# Nanobody substitutions against an acylphosphatase

The target was an acylphosphatase from Methylocystaceae.

Target sequence: MRRKALRIIVSGRVQGVGFRAFLAHAAARLELSGFARNRGQDEVETLVAGEATALEDFARLARHGPPGARVESYREEEASAAEAGEAGFVVAPSV

Starting nanobody, numbered sequentially along the chain: QVQLQESGGGVVGPGGSLRLACAFSGRVSSIAFVAWFRQTPGEERDFVAAISLSGGSTSYGDFVEGRFTITRDNAKNTVNLQMNFLKPEDTADYYCAAMMFRGRGFFKIYWGQGTQVTVSS

Structure prediction before any mutation:
């Protein structure tokens, strides 16, 4: 199996609702490495690397977000596994 | 199915403390994530805190500013929210929610009925 990577950016009511913790939990369950971080005032960015079907499952979860979230915009793009950084999944500093 | 019951709400003065509990029953081994939200009349629910039951990682809403702590009590099948240095703006109904994954890419969320916290000025 080949390790792939995916970058996802969601916007809307996505900050202050536990979105990054939700993504960290999802990544751990799906054995994905990478990060999540707030971007600006209304976006969350996440980049994950791992097995292709796990990435699809992660993306499905990211489209919904945690209970308090309202995702108004979703985009995704392929990324390289190197961009996911070290092993494991971290909540990275806001940008 | 999972049932949730909040407890521990009440009336306290500014600077006081309360400890909320969310007790869950039913298919509890399927719960992946427990969170607390709060709501005032006419407003949407605000995220307060969350804990992963598999890994123990926690997250907090920005307004918490280190004042609240979410923990798991395995012996009692509860998740607790310790609330310190309470302010009048913390007055709200507090709800717990449990998330269960359904397969690898889906989830369902169960909500409790809420417990009122009043911080009188």

Every structure and binding verdict here came from computation, and none was measured in an experiment.

## CDR3 and CDR1 against the target's helices

The first mutant was R104K, in CDR3, where Arg104 lay against target Leu30 and formed a salt bridge with target Asp57. The predicted effect of R104K on binding was neutral, and the starting design remained the incumbent. Lys104 touched the same residues without the salt bridge, which suggested that this charge pair contributed little.

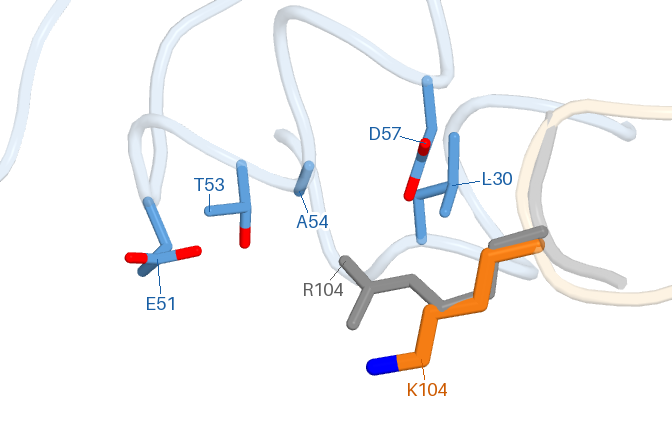
R104K near target Leu30 and Asp57, with the old side chain in gray, the new one in orange and target residues in blue. Here and below, any dashes link polar atoms that lie close in one sampled model; the text follows the consensus of the predictions, so the two can differ.

A32S/F33Y/G105L altered two loops. In CDR1, Ala32 touched target His25, and Phe33 touched target Ala21, Phe22 and His25. In CDR3, Gly105 grazed target Asp57, Arg60 and Leu61. With these substitutions in place, predicted binding was stronger, and the mutant became the incumbent.

Ser32 had no consistent contact, Tyr33 kept only target His25, and Leu105 rested on target Asp57 and Arg60. Framework Phe47 gained a backbone hydrogen bond with target Gly16 and contact with Ala21, while binder Phe37 and Phe106 lost their packing. This mutant alone could not show which substitution helped.

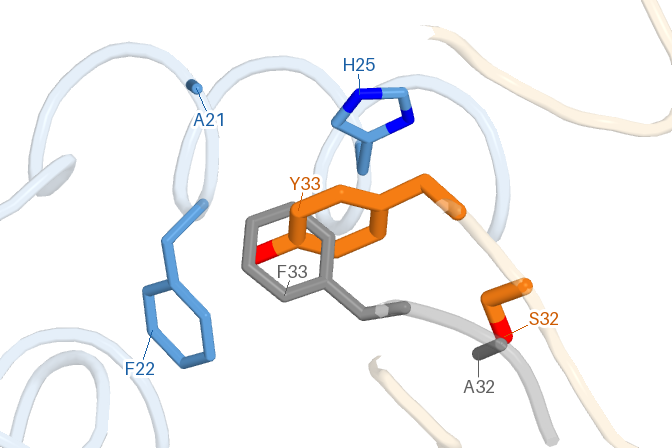
F33Y and A32S beside target Ala21, Phe22 and His25.

Y33Q replaced the CDR1 ring that leaned on target His25. If tested, it was expected to come out far behind the incumbent. No reliable binding pose emerged. Glutamine offered hydrogen bonds but no aromatic face, which may have been what the histidine required.

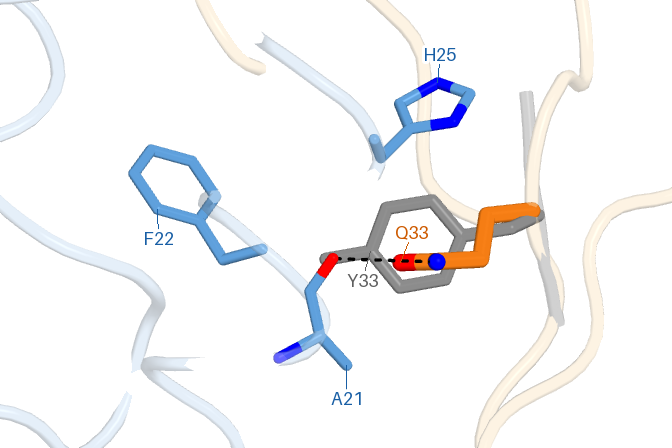
Y33Q with target Ala21, Phe22 and His25.

M99Q/F101Y/L105G fell entirely within CDR3. Met99 had no consistent contact, Phe101 nestled among target Phe22, His25, Ala26, Arg29 and Leu61, and Leu105 touched target Asp57 and Arg60. Relative to the incumbent, modelled binding deteriorated sharply. The nanobody could not be placed with confidence. An added hydroxyl might have fitted poorly in the site of Phe101, but the three effects were not separable.

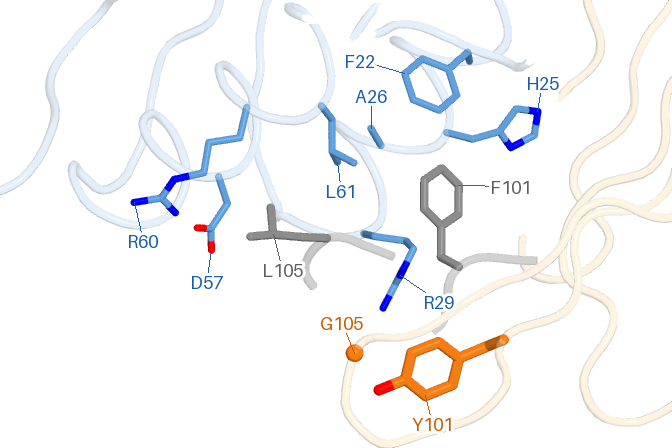
F101Y and L105G overlaid on the incumbent's pose, near target Phe22, His25, Arg29, Asp57, Arg60 and Leu61.

## CDR2 and CDR1 near target Ala21 and His25

S59R changed a CDR2 serine that only brushed target Ala21. I called it a heavy loser for predicted binding. There was no dependable pose to inspect, though a long, positive side chain could plausibly have crowded the target helix or been repelled by its Arg20.

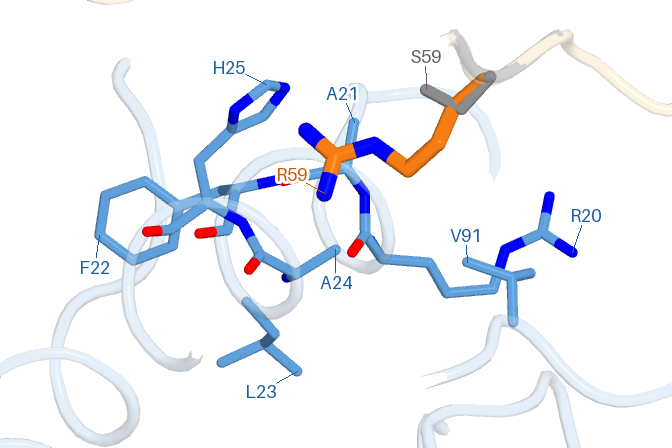
S59R overlaid on the incumbent's pose, with target residues including Arg20, Ala21 and Ala24.

Y33S put a small polar residue where binder Tyr33 met target His25. The computed effect on binding was strongly unfavorable. The complex had no well-defined arrangement, suggesting that a hydroxyl without the ring's reach and surface was insufficient.

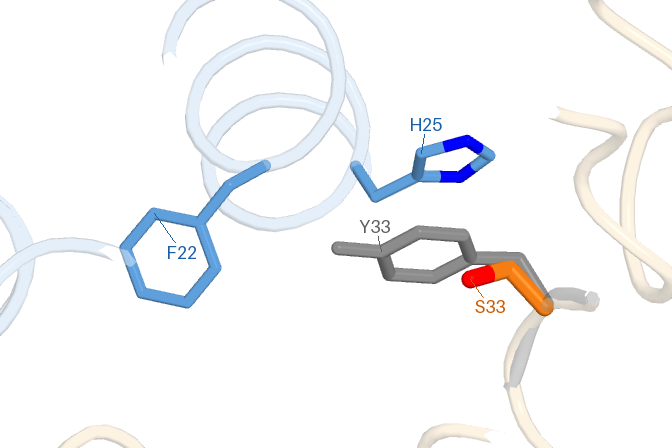
Y33S superimposed on the incumbent's pose, beside target Phe22 and His25.

## Along CDR3 and neighboring CDR1

R102Q removed the charge from a CDR3 residue that had no persistent target contact. With it in place, predicted binding was weaker than for the incumbent.

Gln102 made no persistent contact either. Elsewhere, binder Asp62 lost its salt bridge to target Arg20, and binder Phe47 and Phe101 left target Ala21 and Phe22, respectively. The gains included a salt bridge from binder Glu44 to target Arg70. Direct contacts did not explain the result, and an effect on loop shape or overall charge was only a possibility.

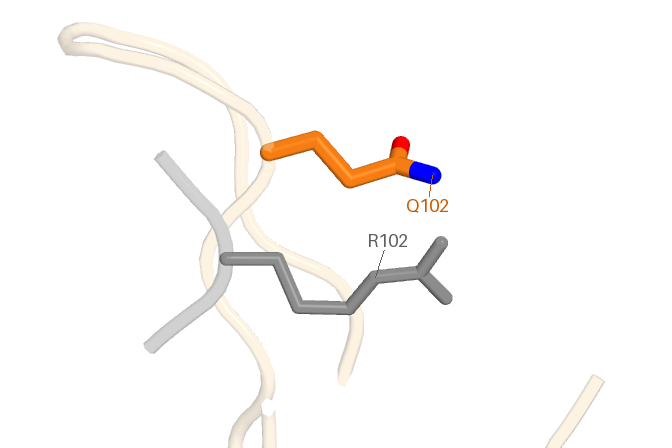
R102Q, with no target residue near enough to be drawn.

Y33R/G103P/L105I changed the binder's Tyr33, which touched target His25, its Gly103, whose backbone hydrogen-bonded to target Arg29, and its Leu105, which touched target Asp57 and Arg60. In a test, this mutant would have been expected to trail the incumbent by a wide margin. It yielded no credible pose. Losing the ring or stiffening CDR3 with proline could each have mattered, but no substitution was isolated.

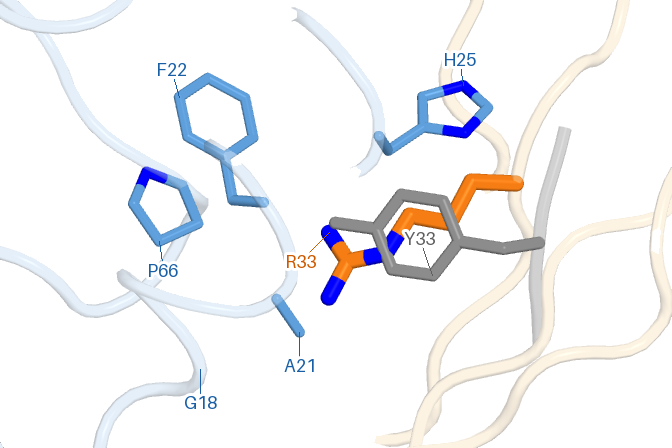
Y33R with target Gly18, Ala21, Phe22, His25 and Pro66.

L105Y enlarged the CDR3 residue resting on target Asp57 and Arg60. Modelled binding persisted essentially unchanged, and Leu105 was retained. Tyr105 met the same target residues, while contacts elsewhere were both gained and lost. This charged patch apparently offered no reward for the extra bulk.

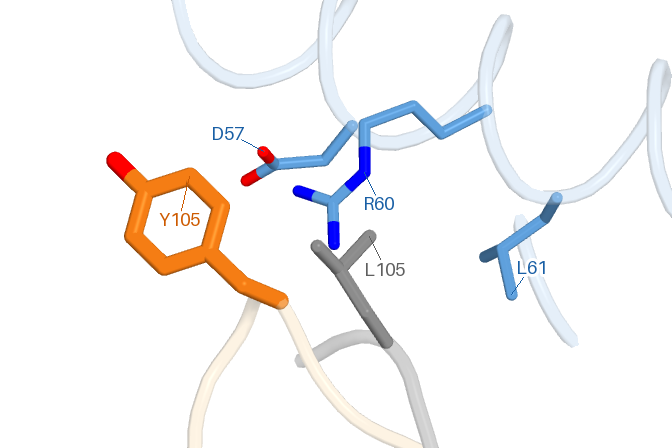
L105Y beside target Asp57, Arg60 and Leu61.

F101W widened the CDR3 ring seated among target Phe22, His25, Ala26, Arg29 and Leu61. I judged it neutral for predicted binding, and Phe101 stayed. Trp101 kept all these partners except His25, and binder Glu44 gained the salt bridge to target Arg70. The site seemed to accommodate a larger aromatic group without benefiting from it.

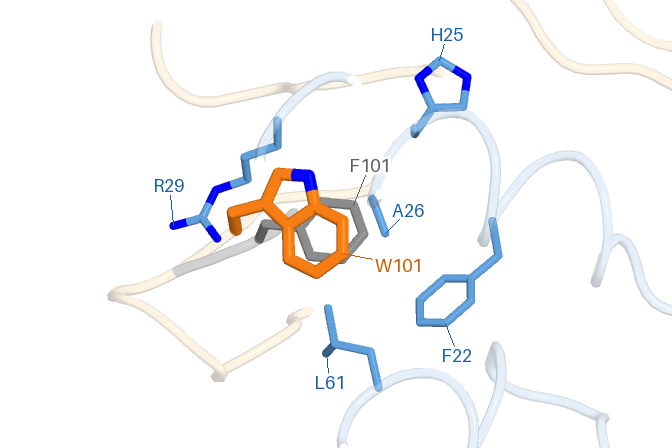
F101W among target Phe22, His25, Ala26, Arg29 and Leu61.

Y33N/F101M/G103D replaced the binder ring on target His25, the ring between target Phe22, Arg29 and Leu61, and the glycine hydrogen-bonded to Arg29. The prediction for this combination was highly unfavorable. No trustworthy pose was found. Removing both aromatic surfaces was a plausible cause, although the aspartate could also have disturbed the loop.

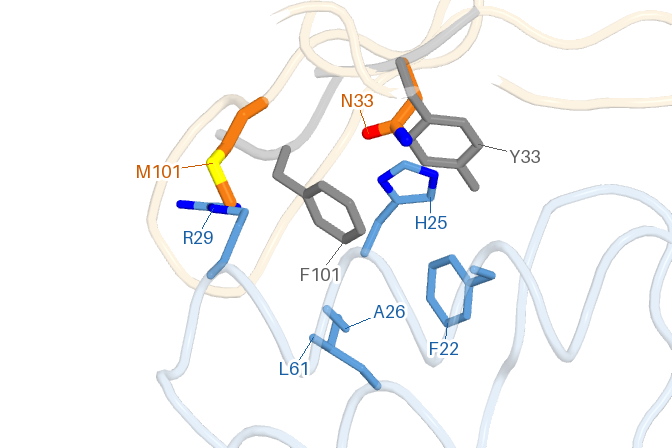
F101M and Y33N overlaid on the incumbent's pose, with target Phe22, His25, Ala26, Arg29 and Leu61.

F101V shortened the CDR3 side chain that spanned target Phe22, His25, Ala26, Arg29 and Leu61. With valine there, computed binding was weaker than for the incumbent.

Val101 reached only target Arg29. Binder Gly103 lost its hydrogen bond to that arginine, and binder Phe107 gave up target Pro67 while gaining Leu61. Since tryptophan had been tolerated, the likely requirement was a side chain large enough to bridge the target's helices, beyond simply being hydrophobic.

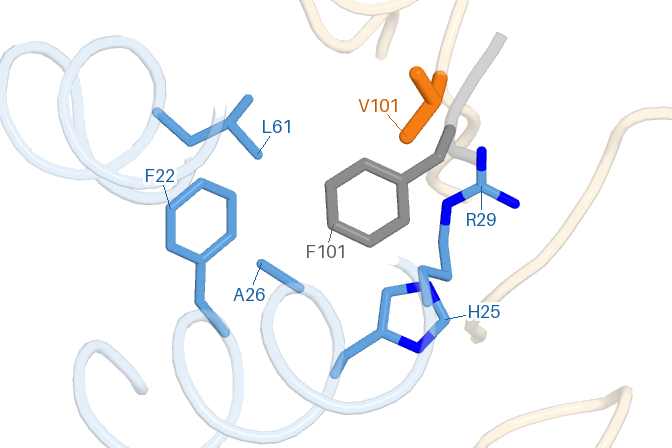
F101V with target Phe22, His25, Ala26, Arg29 and Leu61.

## The target loop at Pro67

I109V trimmed one carbon from the CDR3 residue lying against target Pro67. If tested, it was expected to come out ahead, and it became the incumbent.

Val109 still touched the proline, and binder Glu44 gained the salt bridge to target Arg70. That bridge had also appeared in neutral and poorer mutants, so it was not a sufficient explanation. The smaller side chain may simply have fitted more comfortably against the rigid proline ring.

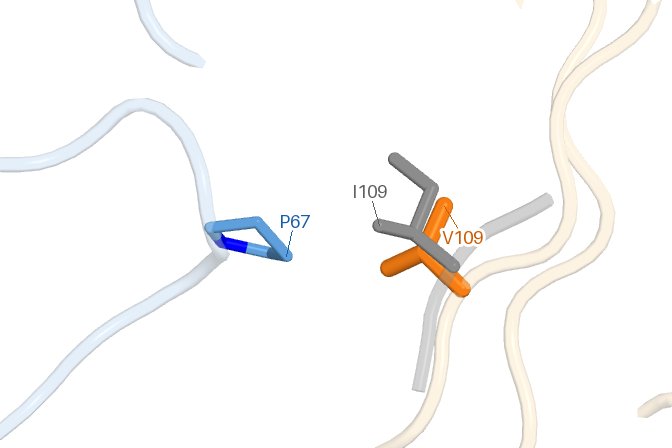
I109V against target Pro67.

## The helical face at target His25 and Arg60

Y33T placed a short, branched side chain where the CDR1 tyrosine touched target His25. Relative to the incumbent, now carrying Val109, predicted binding fell steeply. No pose could be assigned reliably. Like serine, threonine probably offered too little surface to stand in for the ring.

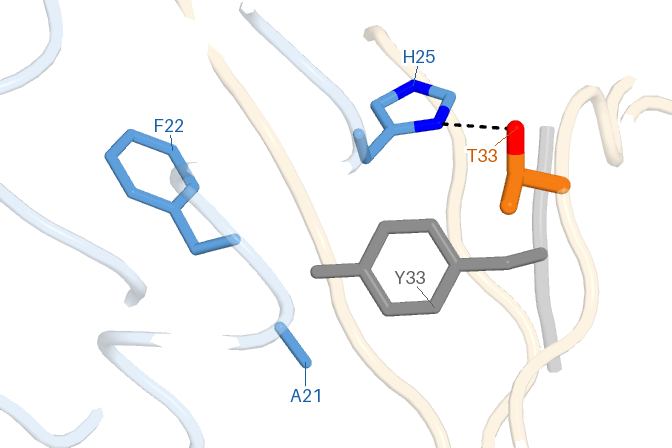
Y33T near target Ala21, Phe22 and His25.

Y33H set a different aromatic ring in place of binder Tyr33, opposite target His25. I rated it a severe loser for modelled binding. The pose was again uncertain. Aromatic character alone appeared inadequate, as the smaller, more polar imidazole did not substitute for the six-membered ring of tyrosine or the original phenylalanine.

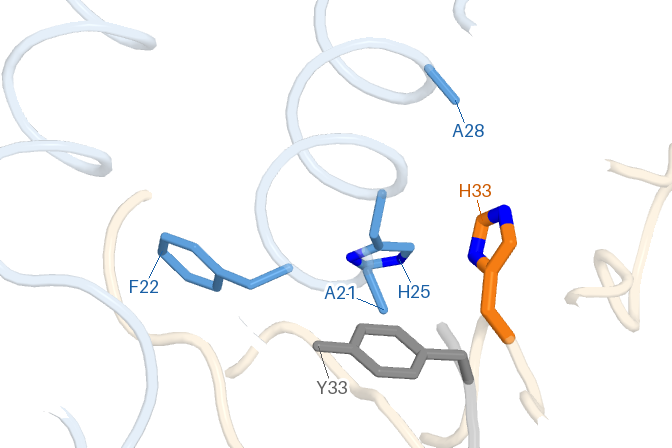
Y33H with target Ala21, Phe22, His25 and Ala28.

L105G removed the CDR3 side chain touching target Asp57 and Arg60, restoring the starting residue. Its predicted effect on binding was favorable, and it was carried forward.

Gly105 only skimmed target Asp57, Arg60 and Leu61, but binder Met99 gained contact with target Phe22, and binder Phe107 with target Leu61. The backbone hydrogen bond to target Arg29 passed from binder Gly103 to Phe101, while binder Arg104 left target Leu30 and Asp57. Glycine may have let the loop settle onto the hydrophobic surface. In hindsight, the gain from A32S/F33Y/G105L probably came from the CDR1 pair, and the loss from M99Q/F101Y/L105G from one or both of its first two substitutions, though the backgrounds differed.

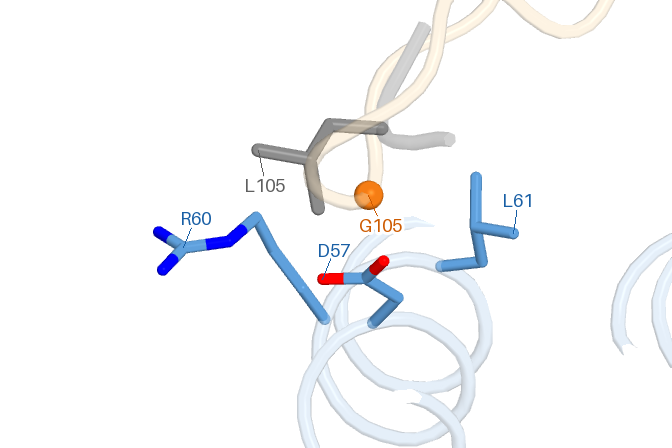
L105G beside target Asp57, Arg60 and Leu61.

## The whole interface

The best design carried A32S/F33Y/I109V. Its interface was modelled with confidence, and its predicted binding was far better than that of the starting nanobody.

Final sequence: QVQLQESGGGVVGPGGSLRLACAFSGRVSSISYVAWFRQTPGEERDFVAAISLSGGSTSYGDFVEGRFTITRDNAKNTVNLQMNFLKPEDTADYYCAAMMFRGRGFFKVYWGQGTQVTVSS

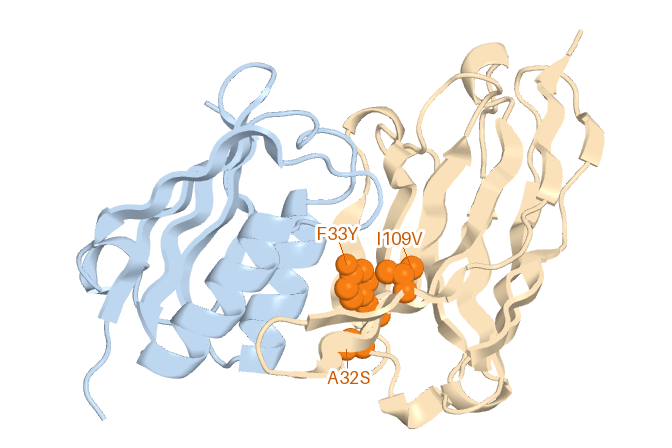
The final complex, with the target in pale blue, the binder in pale orange and the side chains changed by A32S/F33Y/I109V as orange spheres.

The predictions favored large aromatic binder residues on the target's helices: tyrosine at 33 against His25, and phenylalanine or tryptophan at 101 among Phe22, Ala26, Arg29 and Leu61. Binder Met99, Phe107, Val109 and Trp111 gathered around target Pro67, with valine preferred over isoleucine at 109. Glycine was preferred over leucine at binder position 105, while 104 accepted arginine or lysine.

The framework supplied further contacts, whose importance went untested. Its Glu44 and Asp46 paired with target Arg13, its Glu44 also with target Arg70, and its Asp62 with target Arg20. Its Phe47 lay along the target loop from Gly16 to Gly18.

In the binder, the predictions argued against replacing Tyr33 with smaller polar residues, histidine included, and against valine at 101, arginine at 59 and glutamine at 102.